# An antibody Fv against a bacterial FCP1 homology domain-containing protein

The binder covers a two-part surface on a bacterial FCP1 homology domain-containing protein. One part consists of strands and a short loop, presenting tyrosine, lysine and glutamine. The other is a helix, where hydrophobic side chains lie beside a glutamate.

Target: MSQIAYYQPVRPVINKLFDWARLTQFLQPRNHLEANRVIYVDVDDTLIRTYGTKQIPMPASAEFVRRMHTAGHTLYCWSRGGGDYACEVATSLDIADCFVAFLPKPDVVLDDRGADLLDYCVVVLPANASNH

Starting Fv: VH: EVQLQQSGPELVQPGASVKISCKTSGYTSADDLGHWVKQSHGKSLEWIGGINALLGKPSYKQSFKDKATLTVDKSSSTAYMELNSLTSEDSAVYYCATEDFDYWGQGTLVTVSA VL: DILLTQSPAILSVSPGERVSFSCRASQSVKDFLHWFQQRINGSPRLLIEYATKLASGIPSRFSGSGSGTDFTLTINSVESEDIADYYCQQDDTYPITFGSGTKLEIK

Co-folded model of the target and the binder:
């Protein structure tokens, strides 16, 4: 018998309707005494847009990457096209040095949260990149 | 005024290779080197392939994948297309064009002798 | 591959007439359809980009319309210098493809 059979989960719920003021504060520059944020940045329709057969840079997203790097956050770049592709795009945009690593997006995730594994994440759409 | 200057006409034997150059002048961006197009006598235009301006990697029409090799020398603003294992079917005028197709070279006639 | 079908193969008109060139795609190319002129012994020349936008330096008698699968190039009043072959081209989807062309003749 135990006085504690299990713990109550104490997890912040951050939904898709996240307050912009809270998001801005969440992403503010960190001094050396504060935890940085971990930010994943997509490639297609985020750093570049496909327009017919052309690939066109999205400058607001590249600027977001630079600001987050300067603010001391940890950045990863990931893509369905794979890590090598992600690295090539970031290099062409002169932002590769902002990223710790370049990753494929997963085909399979082994995680106890299943489809909800990103519920803790704040989602920023590329159209809103310049707001931060 | 932007100009794409192609290398001169080629008369070659079957089985040979030829390398056509396309030099951009009057324009400051080497990243606009883009496309190669074939036109056989009296026929329509056929896209061979191009180099993506952002990534610098070639894309090819499937039928040209083993026939053509596209490269770019950014330092000289010159694109190249090499055609290998030439046959009479390869006799044509070959054009280079910018990524947006708004500027075209003058064409390079390749004649493969029977 | 996206097939671009141009009709008719030959247009024969008198100076000053209005003419229209048809281009039909085997599947939607949205507005990623462009028009080119090629005079005899000349290189292709961009006329219309993105179905409707007049290219730089092209006379206003040229216009384009359509979207999806059905596209039209129009010359409002044909001039003798318009004798040429006309091609449509799509760059929505690789491989980039050109139509078979329409020859414009002046009577």
């Amino acid at each position: 018998m135990s006085q504690i059979a299990y713990y109550q989960p104490v997890r912040p719920v951050i939904n898709k309707l996240f307050d912009w003021a809270r998001l801005t504060q969440f992403l503010q520059p960190r001094n050396h005494l504060e935890a940085n944020r971990v930010i994943y940045v997509d490639v297609d329709d985020t750093l570049i847009r496909t327009y017919g057969t052309k690939q066109i840079p999205m400058p607001a997203s590249a600027e977001f990457v630079r600001r987050m790097h300067t603010a001391g956050h940890t950045l990863y770049c990931w893509s369905r096209g794979g890590g090598d592709y992600a690295c090539e795009v970031a290099t062409s945009l002169d932002i590769a040095d902002c990223f710790v690593a370049f990753l494929p997006k997963p085909d399979v995730v082994l995680d106890d949260r299943g489809a909800d594994l990103l519920d803790y994440c704040v989602v920023v759409l590329p159209a809103n990149a310049s707001n931060h | 005024e932007v100009q794409l200057q192609q290398s001169g006409p080629e008369l070659v034997q079957p089985g040979a290779s030829v390398k056509i150059s396309c030099k951009t002048s009057g324009y400051t961006s080497a990243d606009d080197l883009g496309h190669w197009v074939k036109q056989s006598h009296g026929k329509s235009l056929e896209w061979i392939g191009g180099i993506n301006a952002l990534l610098g990697k070639p894309s090819y029409k499937q039928s040209f994948k083993d026939k053509a090799t596209l490269t770019v020398d950014k330092s000289s603003s010159t694109a190249y297309m090499e055609l290998n294992s030439l046959t009479s079917e390869d006799s044509a005028v070959y054009y280079c064009a910018t990524e947006d197709f708004d500027y075209w070279g003058q064409g390079t006639l390749v004649t493969v002798s029977a | 591959d996206i097939l671009l079908t141009q009709s008719p193969a030959i247009l024969s008109v008198s100076p000053g007439e209005r003419v229209s060139f048809s281009c039909r795609a085997s599947q939607s190319v949205k507005d990623f359809l462009h028009w080119f002129q090629q005079r005899i012994n000349g290189s292709p020349r961009l006329l219309i980009e993105y179905a409707t936008k007049l290219a730089s330096g092209i006379p206003s008698r040229f216009s384009g319309s359509g979207s999806g699968t059905d596209f039209t190039l129009t010359i409002n009043s044909v001039e003798s210098e318009d004798i040429a072959d006309y091609y449509c081209q799509q760059d929505d989807t690789y491989p980039i493809t050109f139509g078979s062309g329409t020859k414009l003749e002046i009577k």

Numbering runs sequentially along each chain and follows no antibody convention. Binder residues are marked heavy or light; unmarked residues belong to the target. All structures and outcomes here are computed predictions, unverified by experiment. Each mutant is built on the incumbent, the best design so far.

## Heavy L55S + light Y50E

Heavy L55, in CDR-H2, rests against E88 and V89 on the helix. Light Y50, in CDR-L2, lies against Y51 and hydrogen-bonds to K54.

The prediction is weakened binding relative to the incumbent, which stays. The mutant cannot be placed reliably, but both changes remove nonpolar surface, so lost packing is a plausible cause.

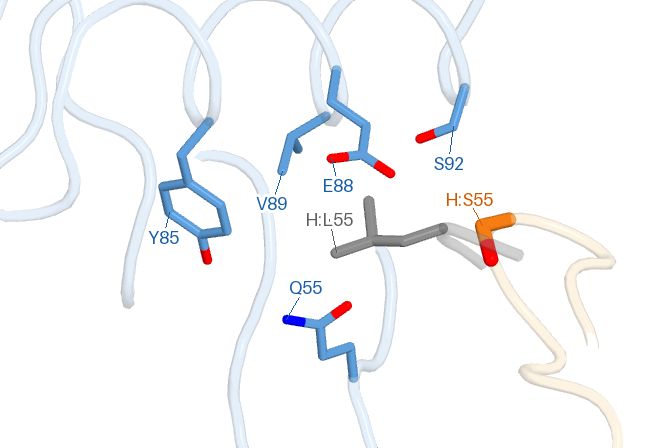
Heavy L55S near E88 and V89, with the old side chain gray, the new one orange and target residues blue. Only one of the repeated predictions is pictured each time, with dashes for its possible hydrogen bonds; the text goes by what most predictions agree on, which may be fewer bonds.

## Heavy N52H + light Y94F

Heavy N52, in CDR-H2, hydrogen-bonds to Q55. Light Y94, in CDR-L3, touches T53 and hydrogen-bonds to its backbone.

This pair leaves predicted binding about as it is, and is not carried forward. Histidine keeps the bond to Q55 and adds packing, while phenylalanine touches T53 without the bond. Each change may be tolerated, or their effects may cancel.

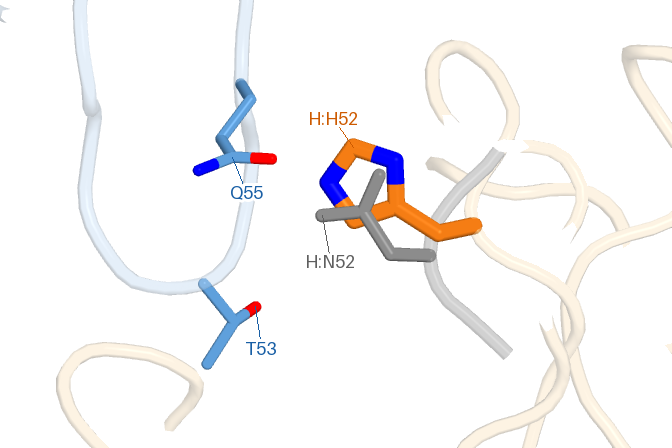
Heavy N52H beside T53 and Q55.

## Heavy L54Q + light D91S

Heavy L54, in CDR-H2, contacts I48 and S92, with a backbone hydrogen bond to S92. Light D91, in CDR-L3, holds T53 through backbone hydrogen bonds.

As modeled, the pair appears to impair binding severely, and is dropped. No dependable pose emerges. A polar glutamine may suit the nonpolar I48 poorly, but its effect cannot be separated from the serine's.

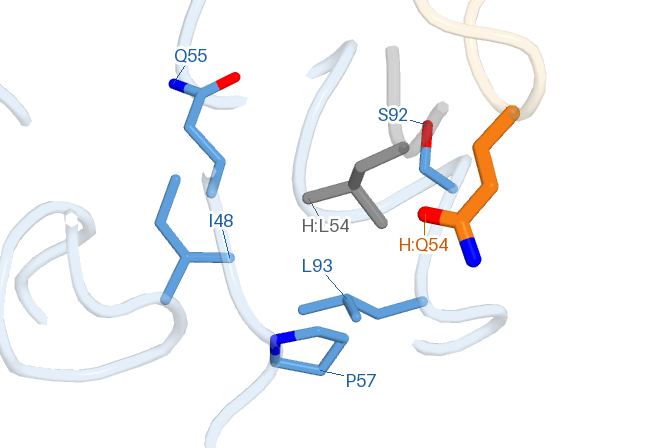
Heavy L54Q, overlaid on the incumbent's pose, near I48, S92 and L93.

## Heavy L55G + heavy D100K

Heavy L55 covers E88 and V89, while heavy D100, in CDR-H3, forms a salt bridge with K54.

These changes are predicted to make the Fv bind far worse, so the incumbent stands. The new contacts are uncertain. Glycine removes a packing side chain, and lysine puts a positive charge where K54 would probably repel it.

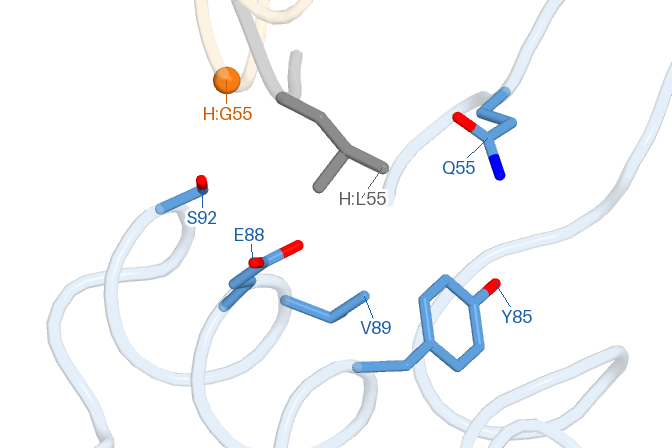
Heavy L55G, overlaid on the incumbent's pose, near E88 and V89.

## Heavy E99D + light F32V

Heavy E99, in CDR-H3, only grazes K54. Light F32, in CDR-L1, lies against Y51 and G52.

The computed call is improved binding, and this mutant becomes the incumbent. Heavy D99 makes a salt bridge and a backbone hydrogen bond with K54. Light V32 keeps contact with Y51, to which light D31 now hydrogen-bonds. The bonds from light Y50 to K54 and light Y94 to T53 disappear. The shorter acid may meet the lysine better, although valine could also contribute.

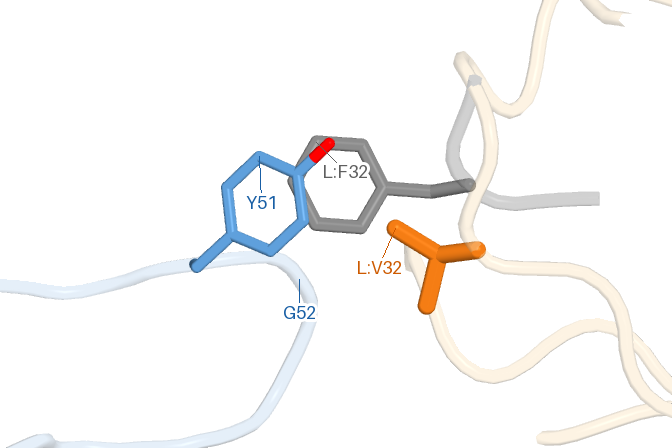
Light F32V beside Y51 and G52.

## Heavy L54F + heavy L55F

In the new incumbent, heavy L54 touches I48, Q55 and S92, and heavy L55 touches V89.

The pair greatly strengthens predicted binding, and both changes join the incumbent. Heavy F54 keeps the leucine's contacts, including the backbone bond to S92, and also reaches V89 and L93. Heavy F55 spreads across Q55, E88 and V89. Together, the broad rings probably cover the surface between strand and helix more fully than leucines can.

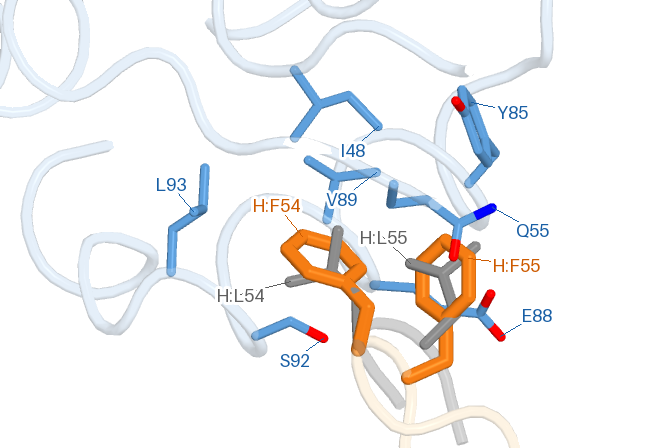
Heavy L54F + heavy L55F among I48, Q55, E88, V89, S92 and L93.

## Heavy N52S + heavy F55Q

Heavy N52 hydrogen-bonds to Q55, and heavy F55 lies over Q55, E88 and V89.

In the model, binding appears badly impaired, and the incumbent remains. Serine makes no lasting contact. Glutamine bonds to Q55 but gives up the ring's packing, and heavy F54 loses its backbone bond to S92. A replacement hydrogen bond seems too little to offset these losses.

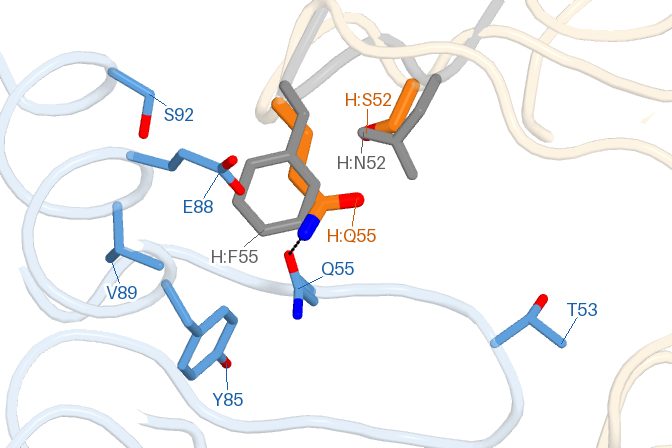
Heavy N52S + heavy F55Q near Q55, E88 and V89.

## Heavy F54L + light V32F

Both changes restore starting residues. Heavy F54 spans I48, Q55, V89, S92 and L93, while light V32 touches Y51.

The reversions are expected to make the Fv bind much worse, and are not kept. Leucine no longer reaches V89 or L93. Light F32 regains G52, but light D31 loses its bond to Y51, and heavy D99 loses its hold on K54. Reduced helix packing may matter, as may these indirect losses: a residue can lose its partner without itself being changed.

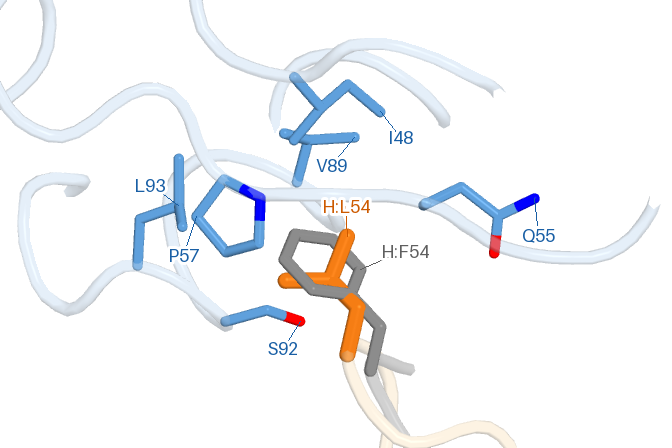
Heavy F54L near I48, V89, S92 and L93.

## Light D92Y + light Y94F

These CDR-L3 residues face the target's loop, light D92 against G52 and light Y94 against T53.

The modeled call is weakened binding, so the incumbent holds. The new tyrosine only brushes G52 and T53, phenylalanine retains T53, and light V32 picks up G52. Since light Y94F also appears in the earlier neutral pair, light D92Y is the likelier cause, though it is not isolated.

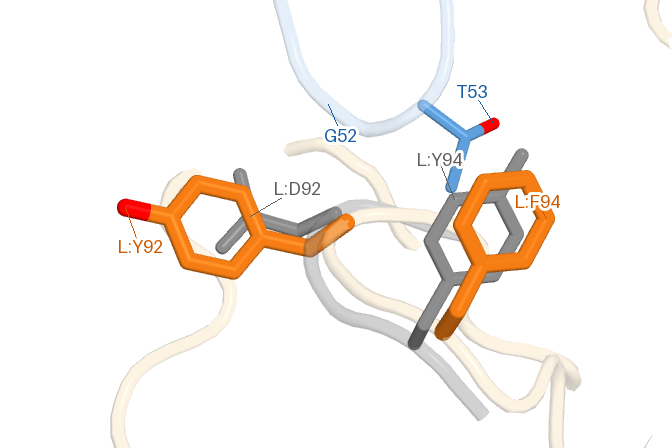
Light D92Y + light Y94F beside G52 and T53.

## Heavy H35Q + light D91W

Heavy H35, in CDR-H1, has no persistent contact with the target. Light D91 makes backbone hydrogen bonds with T53.

The pair sharply weakens predicted binding and is set aside. The complex has no reliable arrangement. Tryptophan may be too bulky where the backbones approach closely, while heavy H35Q could disturb the support for the binder's loops.

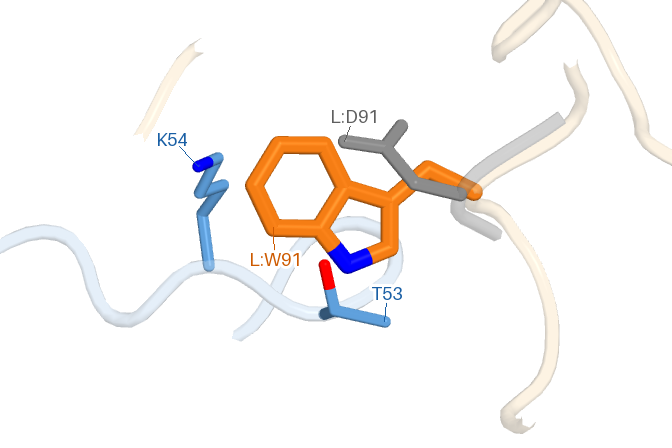
Light D91W, overlaid on the incumbent's pose, near T53 and K54.

## Heavy F55L + light D91S

Heavy F55 covers Q55, E88 and V89, and light D91 pairs with the backbone of T53.

Modeled together, these changes appear to impair binding greatly, and neither is kept. Serine preserves the bonds to T53, whereas leucine merely skims the ring's former partners. Added packing by heavy K57 on E88 and light V32 on G52 does not compensate. The contacts suggest that the missing ring is the larger problem.

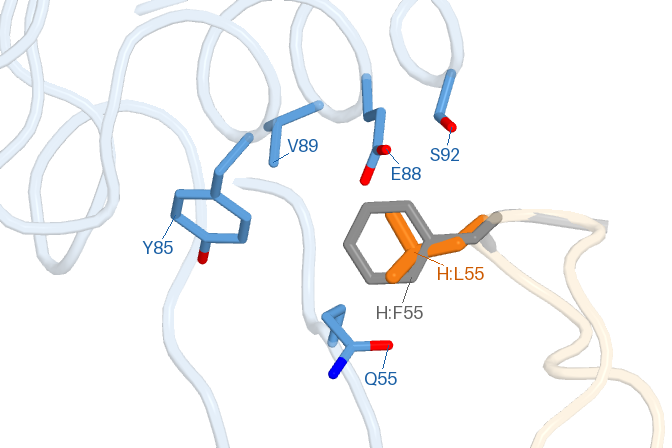
Heavy F55L near Q55, E88, V89 and S92.

## Heavy K57Y + light D91Y

Heavy K57, in CDR-H2, forms a salt bridge with E88. Light D91 is bonded to T53.

The tyrosines are predicted to make the Fv bind far worse, leaving the incumbent in place. Without a trustworthy pose, either of two explanations is possible: losing the charge that pairs with E88, or crowding the loop at T53.

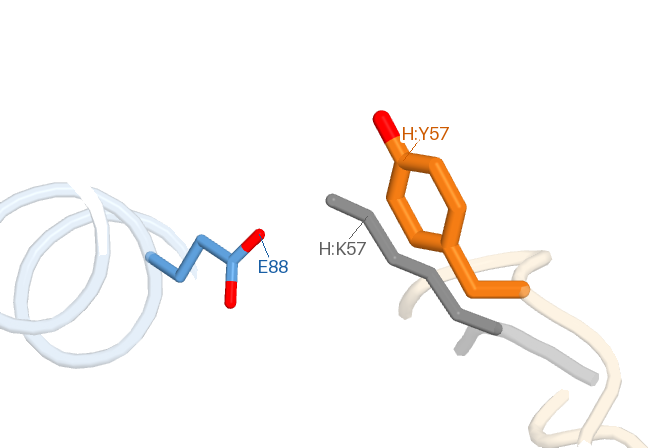
Heavy K57Y, overlaid on the incumbent's pose, beside E88.

## Heavy F55L + light D92K

Heavy F55 sits against Q55, E88 and V89, and light D92 against G52.

Computed binding is greatly weakened relative to the incumbent, which stays. Leucine makes only glancing contact with Q55 and S92, as lysine does with G52 and T53. Light V32 shifts from Y51 to G52. The fit seems to loosen on both chains.

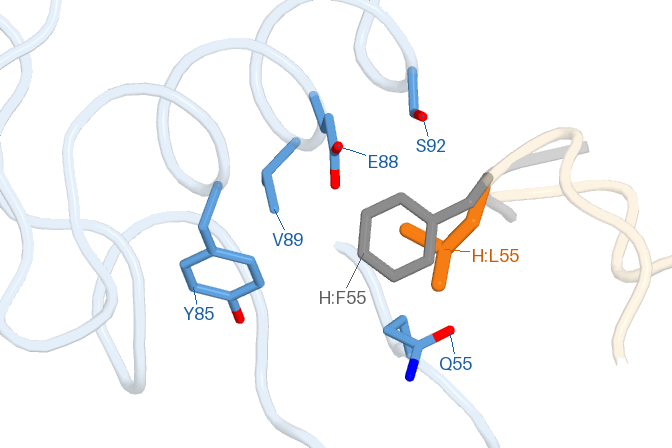
Heavy F55L with Q55, E88, V89 and S92 alongside.

## Heavy F55L + light T93S

Heavy F55 again starts out on Q55, E88 and V89. Light T93, in CDR-L3, scarcely reaches T53.

This pair greatly weakens predicted binding and is discarded. Serine keeps the same faint contact, while leucine retains only Q55. With so mild a partner change, this is the clearest suggestion that heavy position 55 needs its ring to engage the helix well.

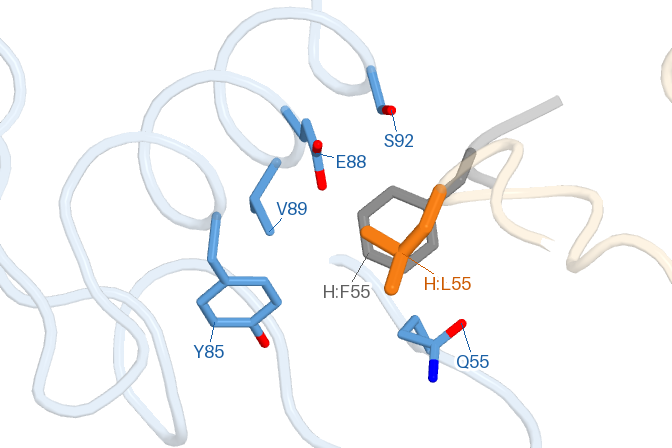
Heavy F55L near Q55, Y85, E88 and V89.

## Heavy D99P + heavy D100Y

Both CDR-H3 aspartates form salt bridges with K54, and heavy D99 adds a backbone hydrogen bond.

The modeled mutant appears to bind far more poorly, and the incumbent is retained. Its placement is unresolved. Removing both acids probably deprives K54 of its charge partners, and proline may also reshape the loop.

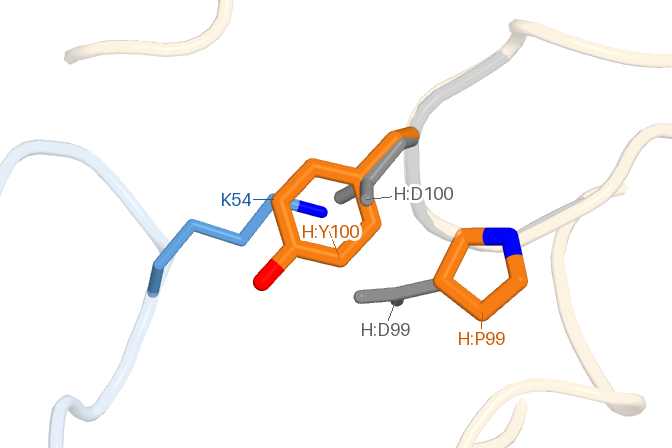
Heavy D99P + heavy D100Y, overlaid on the incumbent's pose, beside K54.

## The final design

The best design carries heavy L54F + heavy L55F + heavy E99D + light F32V. It is predicted to bind far better than the starting Fv, with moderate confidence in the modeled interface.

Final Fv: VH: EVQLQQSGPELVQPGASVKISCKTSGYTSADDLGHWVKQSHGKSLEWIGGINAFFGKPSYKQSFKDKATLTVDKSSSTAYMELNSLTSEDSAVYYCATDDFDYWGQGTLVTVSA VL: DILLTQSPAILSVSPGERVSFSCRASQSVKDVLHWFQQRINGSPRLLIEYATKLASGIPSRFSGSGSGTDFTLTINSVESEDIADYYCQQDDTYPITFGSGTKLEIK

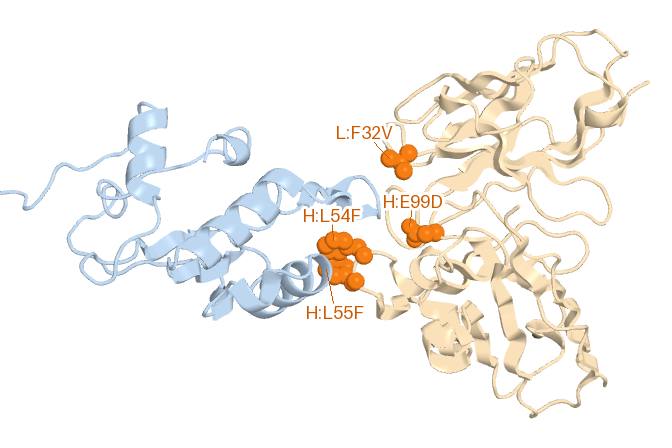
The final complex, with the target pale blue, the binder pale orange and side chains that differ from the start as orange spheres.

## What this target wants from a binder

The predictions favor phenylalanines at heavy 54 and 55, covering the surface from I48 and Q55 to V89 and L93. In the favored design, heavy N52 hydrogen-bonds to Q55, a role histidine also seems able to fill, and the positive heavy K57 pairs with E88. Aspartates at heavy 99 and 100 complement K54.

On the light chain, the favored arrangement surrounds Y51 with light K30, D31, V32 and Y50, although the valine's own contribution is not isolated. Light D91 and D92 lie close against the G52–T53 loop, and light 94 supplies an aromatic ring whose hydroxyl appears dispensable.

The predictions argue against smaller or polar side chains at heavy 54 and 55, against removing the charge partners of K54 and E88, and against large side chains at light 91 and 92. Because every mutant carries two changes, each preference at a single position remains an inference.